Designing an antibody Fv against a DUF3168 protein

The most distinctive residue at this site is an aspartate in the middle of an acidic loop, with a second aspartate right beside it and helices and strands nearby. It belongs to the target, a DUF3168 domain-containing protein from Nitrobacteraceae. Every structure and outcome here is computed, and no affinity has been measured.

Target sequence: MTIVDPSALLQARVVNLLKQAGTVAGDRIFSPVPSNPKFPYVSVGNIQIISEKVECLEGAEIFLTLDGWSRENSKLEIHQLGAQITAALDDADLSDGQVTVNSCLLESTVYLDDPDGKTRHAVLTFHILTD

Starting Fv: VH: EVQLVQSGAEVKKPGASVKVSCKASGYNVDYARMHWVRQAPGQGLEWMGRISPSSGGANYAQKFQGRVTMTRDTSISTAYMELSRLRSDDTAVYYCARSNFDYWGQGTLVTVSS VL: QSVLTQPPSVSEAPRQRVTISCSGSSSNIGSTGVHWYQQLPGKAPKLLIYYNDFRPAGVSDRFSGSKSGTSASLAISGLQSEDEADYYCAARISSSVPRVFGGGTKLTVL

The predicted pose of the binder on its target:
């Protein structure tokens, strides 16, 4: 009885779902991010897997981080992107034939400006429960 | 582009069952759960449950547990809701809606009359 | 009765502005946000506002949303007779109950 590591499956499904959602980032949904990406874009970041209870359950508690990036003068675009990522992934069906995803819920959103004063950043964390 | 098209209105007697269909198009159905919501005449919206089209797993509101079954046929992108042991207070319009409730079917009137 | 509480009706004159309130709790509106739906007579609900204040494509900027703590408001400016409808707020209360709807508010344009 081992905990299945769903990282690659989840990452691929998240990328495809966000491209399908048609955000302001378009098809620029990266894992990993290429050199000199056009803005706005999304990177699929850290996946933290926490095994559920050792006593009798098999499944995982997963924290998935996505990063949105924008270089507009106003903050409108980065906030639009954050809302669009949330609408696409909150309560999304990330299950496939190998992994059953019971829930995918937005945990937190943080909006930041990079030190260069030009790049705007959204950090979204989703809480995912699998079987 | 995104469309959810439901089966037509039904008239049923108390004690019977009804099965409503919802055909999805215009998006990749594998990425979105399908929800069912009903609305009795003159009343508000009541969530009934949902199904994952990729796994077939379903979750039901407690009120409907034991009477509702949600299924799907992935080959034709169609979800189904079956409600059994119908009562007159099950008369309602039944809607399907995809995840995040951004697109809804047109609704299916189910009338239960004795 | 409803987890989300809305006034049963509001009315206002054409070309004016109206607000519709929605009261919830820290476990729903306060943490997961609020969504708004328009239901025209005989039609399915249509999404107007998602995650507090965002409009989907095709929704007029006469519609706006806001949230403060555990309460939310939908505002409609420049009222038109076509805006007569029922309006529902909605929120998530848990991973197993992904949408709960308010009781609805009937808008009349007098």
């Amino acid at each position: 009885m081992t905990i299945v590591d769903p990282s690659a499956l989840l990452q691929a499904r998240v990328v495809n779902l966000l491209k399908q959602a048609g955000t302001v980032a378009g098809d620029r949904i990266f894992s990993p991010v290429p050199s000199n990406p056009k803005f706005p874009y999304v990177s699929v970041g850290n996946i933290q897997i926490i095994s559920e209870k050792v006593e009798c359950l098999e499944g995982a508690e997963i924290f998935l981080t996505l990063d949105g990036w924008s270089r507009e003068n106003s903050k409108l675009e980065i906030h639009q992107l954050g809302a669009q990522i949330t609408a696409a992934l909150d309560d999304a069906d990330l299950s496939d034939g190998q992994v059953t995803v019971n829930s995918c819920l937005l945990e937190s959103t943080v909006y930041l400006d990079d030190p260069d004063g030009k790049t705007r950043h959204a950090v979204l964390t989703f809480h995912i429960l699998t079987d | 582009e995104v469309q959810l098209v439901q089966s037509g209105a039904e008239v049923k007697k108390p004690g019977a069952s009804v099965k409503v269909s919802c055909k999805a198009s215009g998006y990749n159905v594998d990425y979105a759960r399908m929800h069912w919501v009903r609305q009795a005449p003159g009343q508000g919206l009541e969530w009934m449950g949902r199904i994952s089209p990729s796994s077939g797993g379903a979750n039901y509101a407690q009120k409907f547990q034991g009477r509702v079954t949600m299924t799907r046929d992935t080959s034709i992108s169609t979800a189904y809701m079956e409600l059994s042991r119908l009562r007159s207070d099950d008369t309602a319009v039944y809607y399907c809606a995809r995840s995040n409730f951004d697109y809804w079917g047109q609704g299916t009137l189910v009338t239960v009359s004795s | 009765q409803s987890v989300l509480t809305q006034p049963p009706s509001v009315s206002e004159a054409p070309r004016q502005r109206v607000t519709i309130s929605c009261s919830g709790s820290s476990s729903n509106i306060g943490s997961t946000g609020v969504h708004w739906y328009q239901q025209l007579p005989g039609k399915a609900p249509k999404l107007l506002i998602y995650y507090n204040d965002f409009r989907p494509a095709g929704v007029s900027d006469r519609f706006s949303g806001s949230k403060s703590g555990t309460s939310a408001s939908l505002a409609i400016s420049g009222l038109q007779s076509e805006d007569e409808a029922d309006y529902y707020c909605a929120a998530r209360i848990s991973s197993s109950v992904p949408r709960v709807f308010g009781g609805g508010t009937k808008l009349t344009v007098l």

H: and L: mark the binder's heavy and light chains, and unprefixed residues are the target's. Numbering is sequential along each chain. That central aspartate is D91, and it starts out salt-bridged to H:R33 and H:R50. H:Y31 lies against R13 and L17, the light chain's CDR-L2 rests on the helix running from H79 to A87, and L:R92 leans on L105. Each candidate is compared with the reference, meaning the best design so far.

The first change is H:G57->K, and the predicted hold on the target is tighter. Glycine at this CDR-H2 position makes no steady contact, whereas lysine hydrogen-bonds to N102 and forms a salt bridge with D131. A long, positive side chain reaching an unused carboxylate probably explains the gain. This becomes the reference.

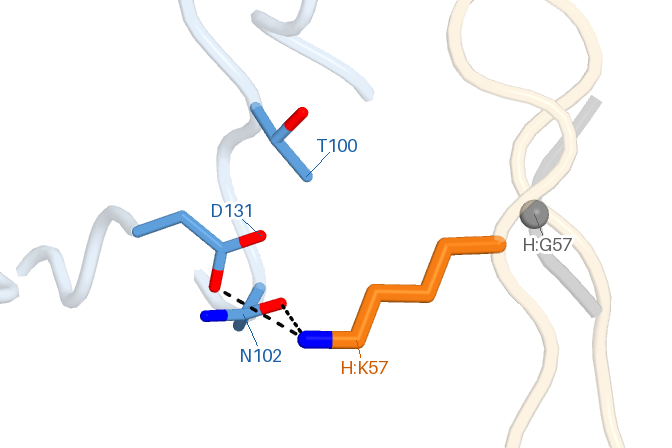
H:G57->K beside T100, N102 and D131, with the old side chain gray, the new one orange and target residues blue. Each close-up shows one of several predicted models, with close polar atoms joined by dashes; the text goes by what most predictions agree on, which may be fewer bonds.

With H:A32->F and H:R33->H in CDR-H1, predicted binding is up. Position 32 only grazes D93 either way. Histidine gives up arginine's salt bridge to D91 and backbone bonds to V101 and N102, and instead hydrogen-bonds to D91's side chain and backbone. H:R50 picks up the N102 backbone. Relieving two crowded arginines may help, but the mutations are not tested separately. Both are kept.

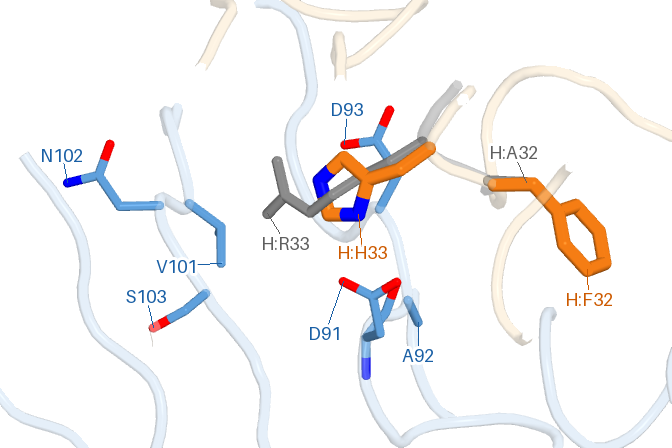
H:R33->H and H:A32->F, shown with D91, D93, V101 and N102.

Binding-wise, the H:P53->I plus L:S95->R candidate is predicted to be improved. In CDR-H2, isoleucine makes a backbone hydrogen bond to D93, plausibly using the amide hydrogen that proline lacks, while H:S54 loses its bond to D93. In CDR-L3, arginine turns a glancing contact into hydrogen bonds with S103 and H127 and packing against L105 and L129. Either could be responsible, and both enter the reference.

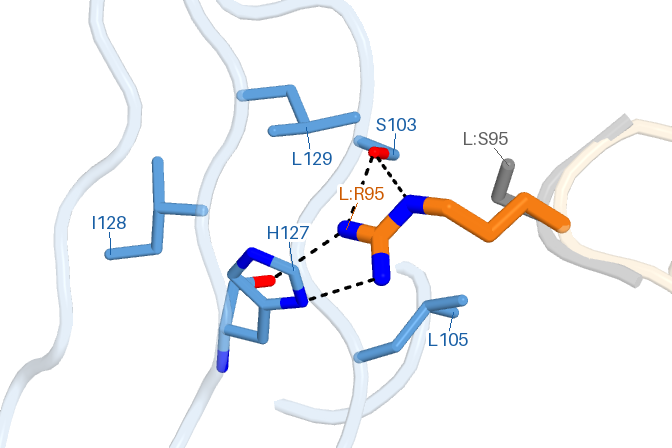
L:S95->R with S103, L105, H127 and L129.

Next come H:S55->H and L:Y51->F, and predicted affinity is maintained. The CDR-H2 histidine gains a hydrogen bond to S95 and packs against T100, but H:I53 and H:S54 lose their bonds to the target. Without its hydroxyl, the CDR-L2 ring stops bonding to D90 and rests on T86 and L106. Gains and losses may cancel, and the reference stands.

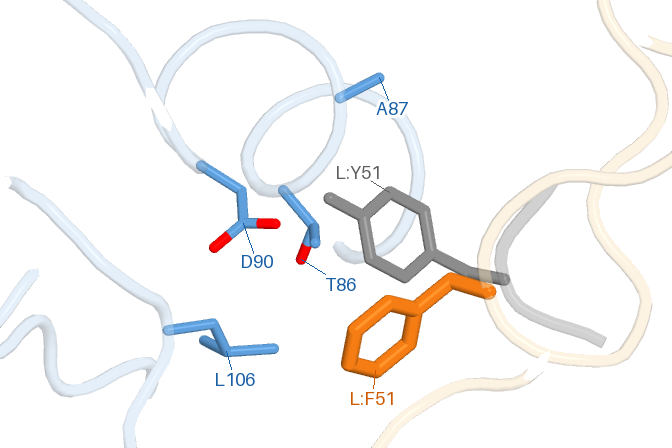
L:Y51->F with T86, A87, D90 and L106.

Changing L:R92->K loosens the modelled hold. This CDR-L3 arginine packs against L105. Lysine does too, and even adds a salt bridge to D90, so the contacts do not explain the drop. Arginine stays.

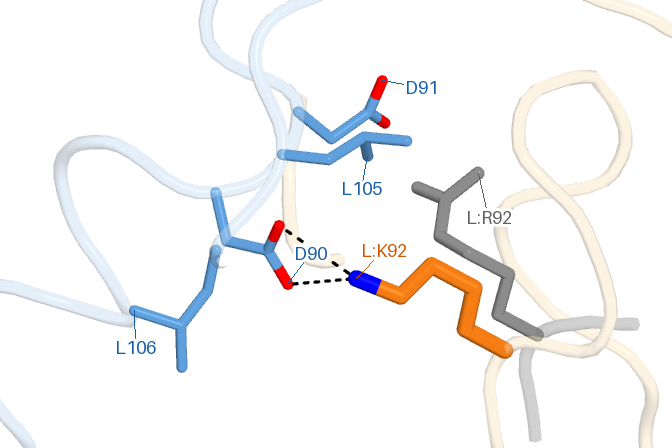
L:R92->K with D90, D91, L105 and L106.

H:S55->T, L:Y51->M and L:R95->N together put predicted binding above the reference. Threonine, like serine, hardly meets the target. Methionine trades tyrosine's bond to D90 for packing on A83 and T86, a small-residue helical surface that could suit a flexible, nonpolar side chain. Asparagine abandons arginine's hydrogen bonds and most of its packing, and H:I53 and H:S54 lose bonds too. Contacts alone cannot account for this gain. All three mutations carry forward, and in the new reference L:R92 salt-bridges to D90.

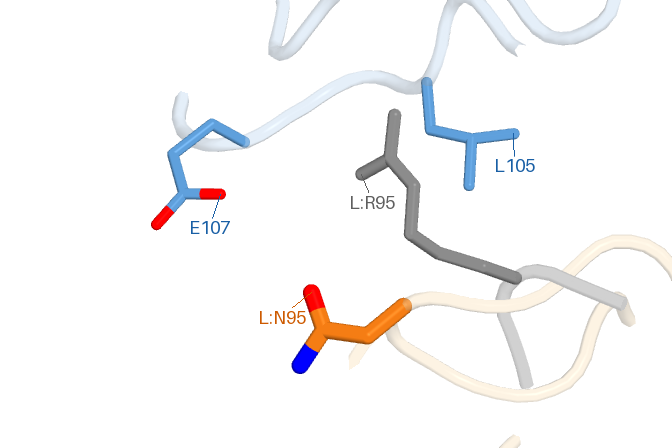
L:R95->N near L105 and E107, with the old binder overlaid on the new pose.

For H:T55->N with L:F54->M, computed binding is essentially unchanged. Asparagine adds a hydrogen bond to S95. In CDR-L2, phenylalanine covers H79, Q80 and A83, and methionine keeps the latter two. The trade looks even, and neither mutation is kept.

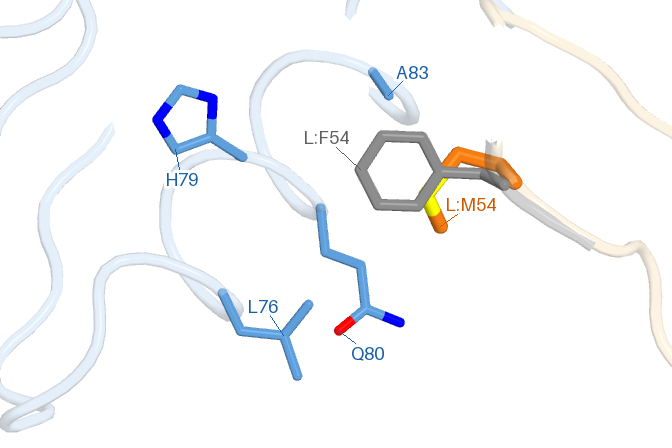
L:F54->M with L76, H79, Q80 and A83.

Combine H:T55->L, L:F54->L and L:N95->R, and predicted affinity worsens. The heavy-chain leucine packs against S95 and T100, and arginine recovers its bonds to S103 and H127. The light-chain leucine, however, reaches only A83. Reduced helix coverage is a plausible cost, though the other mutations may contribute. The reference stays.

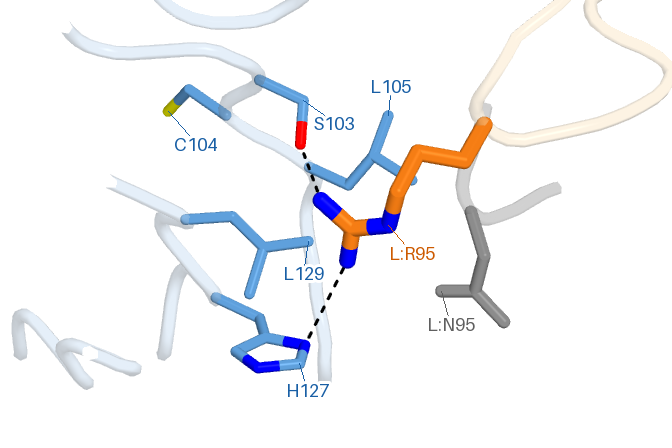
L:N95->R with S103, L105, H127 and L129, with the old binder overlaid on the new pose.

Changing H:D30->N, H:S54->N and L:F54->M leaves the predicted hold neither tighter nor looser. Position 30 in CDR-H1 bonds to R13 through its backbone, so that contact survives. H:N54 adds a bond to the backbone of S95, and methionine again keeps Q80 and A83 while losing H79. None is adopted.

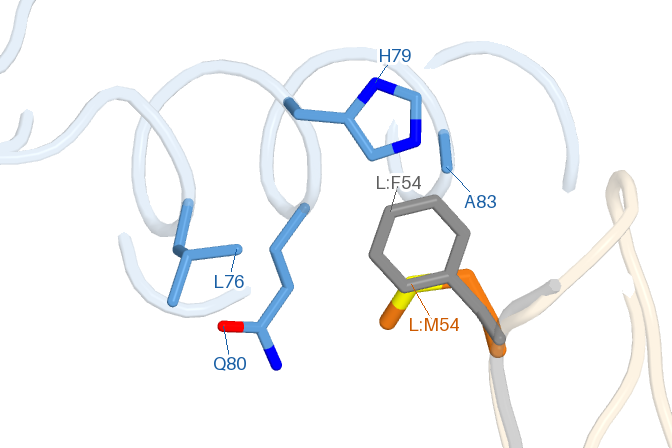
L:F54->M against L76, H79, Q80 and A83.

With L:F54->W alone, predicted binding is flat. Tryptophan covers the same H79, Q80 and A83 as phenylalanine, so the patch seems to accommodate a larger ring without rewarding it. Phenylalanine stays.

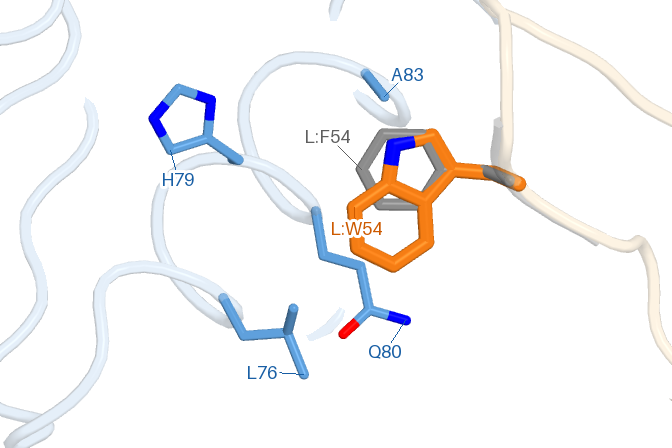
L:F54->W with L76, H79, Q80 and A83.

The H:K57->R plus L:R92->K candidate is predicted to be badly impaired. H:R57 keeps lysine's bonds to N102 and D131. L:K92 this time has no bridge to D90 and only brushes L105 and L106, and L:Y50 loses contact with A83. Since L:R92->K already fared worse alone, it is the likelier culprit, but H:K57->R is not cleared. Both are dropped.

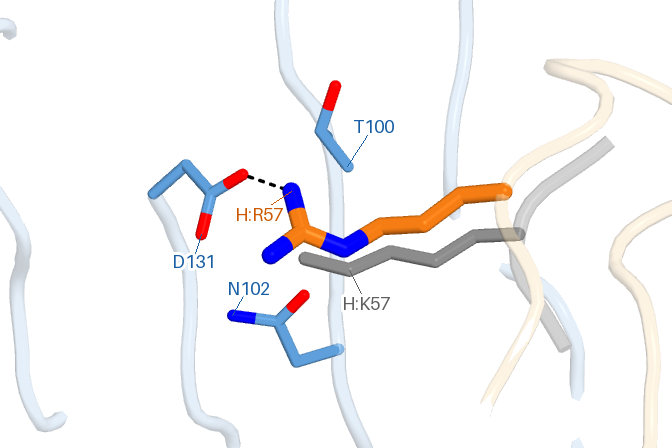
H:K57->R with T100, N102 and D131.

Now take H:Y31->L, H:S54->K and H:T55->N: predicted affinity worsens sharply. The CDR-H1 tyrosine spans R13, L17 and Q20, while leucine keeps only L17 and the backbone bond to D93. Lysine packs against S95 and D96 without forming a salt bridge, and asparagine bonds to S95 as it did in an earlier, neutral candidate. Losing the broad ring is a reasonable suspect, though lysine could share the blame. The reference stands.

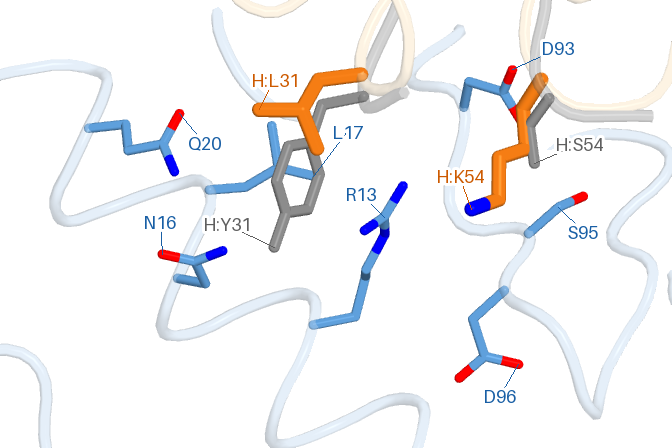
H:Y31->L and H:S54->K with R13, L17, Q20, D93, S95 and D96.

The single change L:R92->N gives a looser computed hold. Asparagine still hydrogen-bonds to D90, but it has no charge and no longer packs against L105. Arginine probably fits because it offers both a charged tip and a long stem. It is retained.

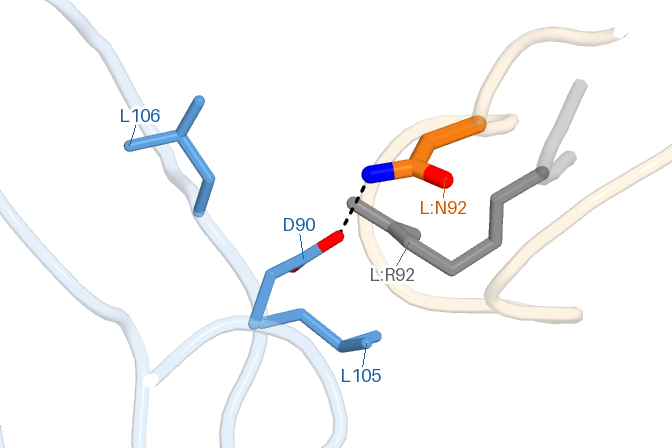
L:R92->N with D90, L105 and L106.

H:R50->K and L:F54->T send predicted binding down. The CDR-H2 lysine preserves the bridge to D91 but misses the N102 backbone, which arginine's branched head reaches at the same time. H:K57 also loses its bridge to D131. Threonine touches only A83, as leucine did. Either mutation could be costly, and neither is kept.

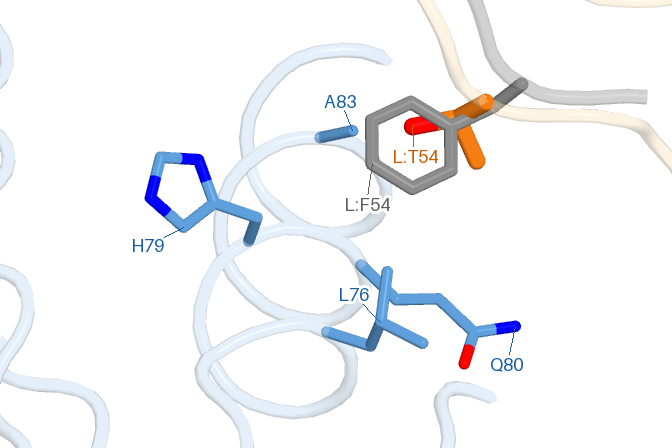
L:F54->T with L76, H79, Q80 and A83.

Binding-wise, H:Y31->I with L:S96->Y is modelled as severely impaired. Like leucine, isoleucine keeps L17 and the D93 backbone bond but loses R13 and Q20, and H:D30 lets go of R13 too. The new CDR-L3 tyrosine merely skims L105, as serine did. Two large drops with different partner mutations point toward H:Y31, although it is never changed alone. The reference stays.

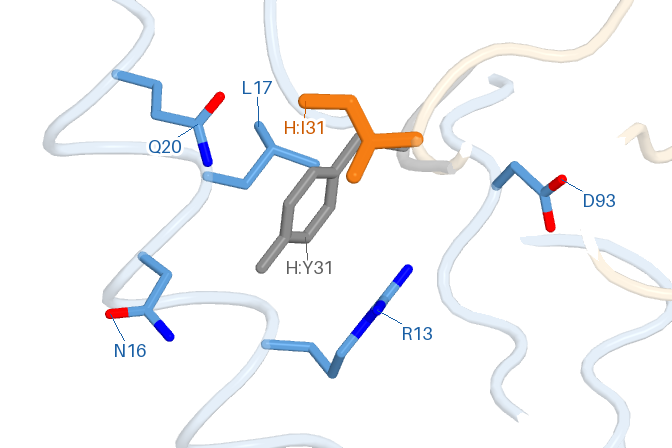
H:Y31->I with R13, N16, L17, Q20 and D93.

With L:N95->D and L:S96->T, predicted affinity is lower. Aspartate packs against L105, and threonine makes no steady contact. A negative charge beside a leucine and near E107 could be unfavorable, but the contacts give no clear explanation. Neither is kept.

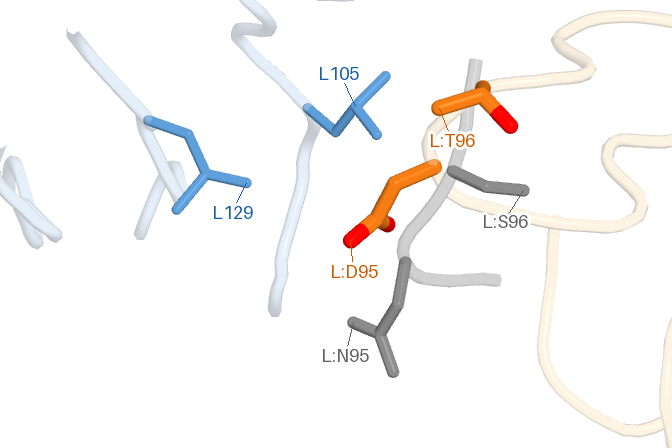
L:N95->D and L:S96->T with L105 and L129, with the old binder overlaid on the new pose.

The best design overall is therefore the sixth candidate, which differs from the start by H:A32->F, H:R33->H, H:P53->I, H:S55->T, H:G57->K, L:Y51->M and L:S95->N. It is predicted to bind far better than the starting Fv, and its modelled interface is a confident one.

Final Fv: VH: EVQLVQSGAEVKKPGASVKVSCKASGYNVDYFHMHWVRQAPGQGLEWMGRISISTGKANYAQKFQGRVTMTRDTSISTAYMELSRLRSDDTAVYYCARSNFDYWGQGTLVTVSS VL: QSVLTQPPSVSEAPRQRVTISCSGSSSNIGSTGVHWYQQLPGKAPKLLIYMNDFRPAGVSDRFSGSKSGTSASLAISGLQSEDEADYYCAARISNSVPRVFGGGTKLTVL

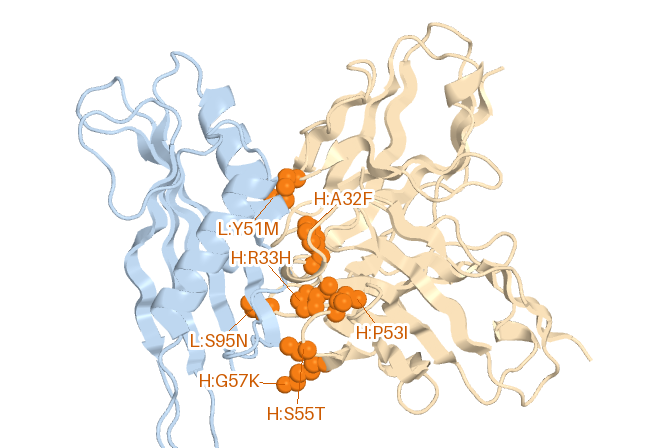
The whole final complex, with the target pale blue, the binder pale orange and side chains that differ from the start as orange spheres.

So what does this target want? The predictions favor positive charges and hydrogen-bond donors around its aspartates. D91 is held by H:R50, H:H33 and H:H35, D93 by H:S52 and the H:Y31 backbone, and D90 by L:R92, with H:N100 bonding to the backbone of A87 and D90. The clearest single gain is lysine at H:57, reaching D131 and N102. The clearest single requirement is arginine at L:92, where both lysine and asparagine do worse.

On the helices, the predictions favor broad side chains: tyrosine at H:31 across R13, L17 and Q20, and phenylalanine or tryptophan at L:54 across H79, Q80 and A83, with methionine apparently tolerated there. L:Y50 and L:M51 cover the surface around A83, T86 and A87.

On the weaker evidence of combined mutations, they argue against leucine or isoleucine at H:31, leucine or threonine at L:54, lysine at H:50 and aspartate at L:95. Avoid assuming that lysine can stand in for arginine, or that more contacts must help, since extra bonds from H:54, H:55 and L:95 bring no consistent predicted gain.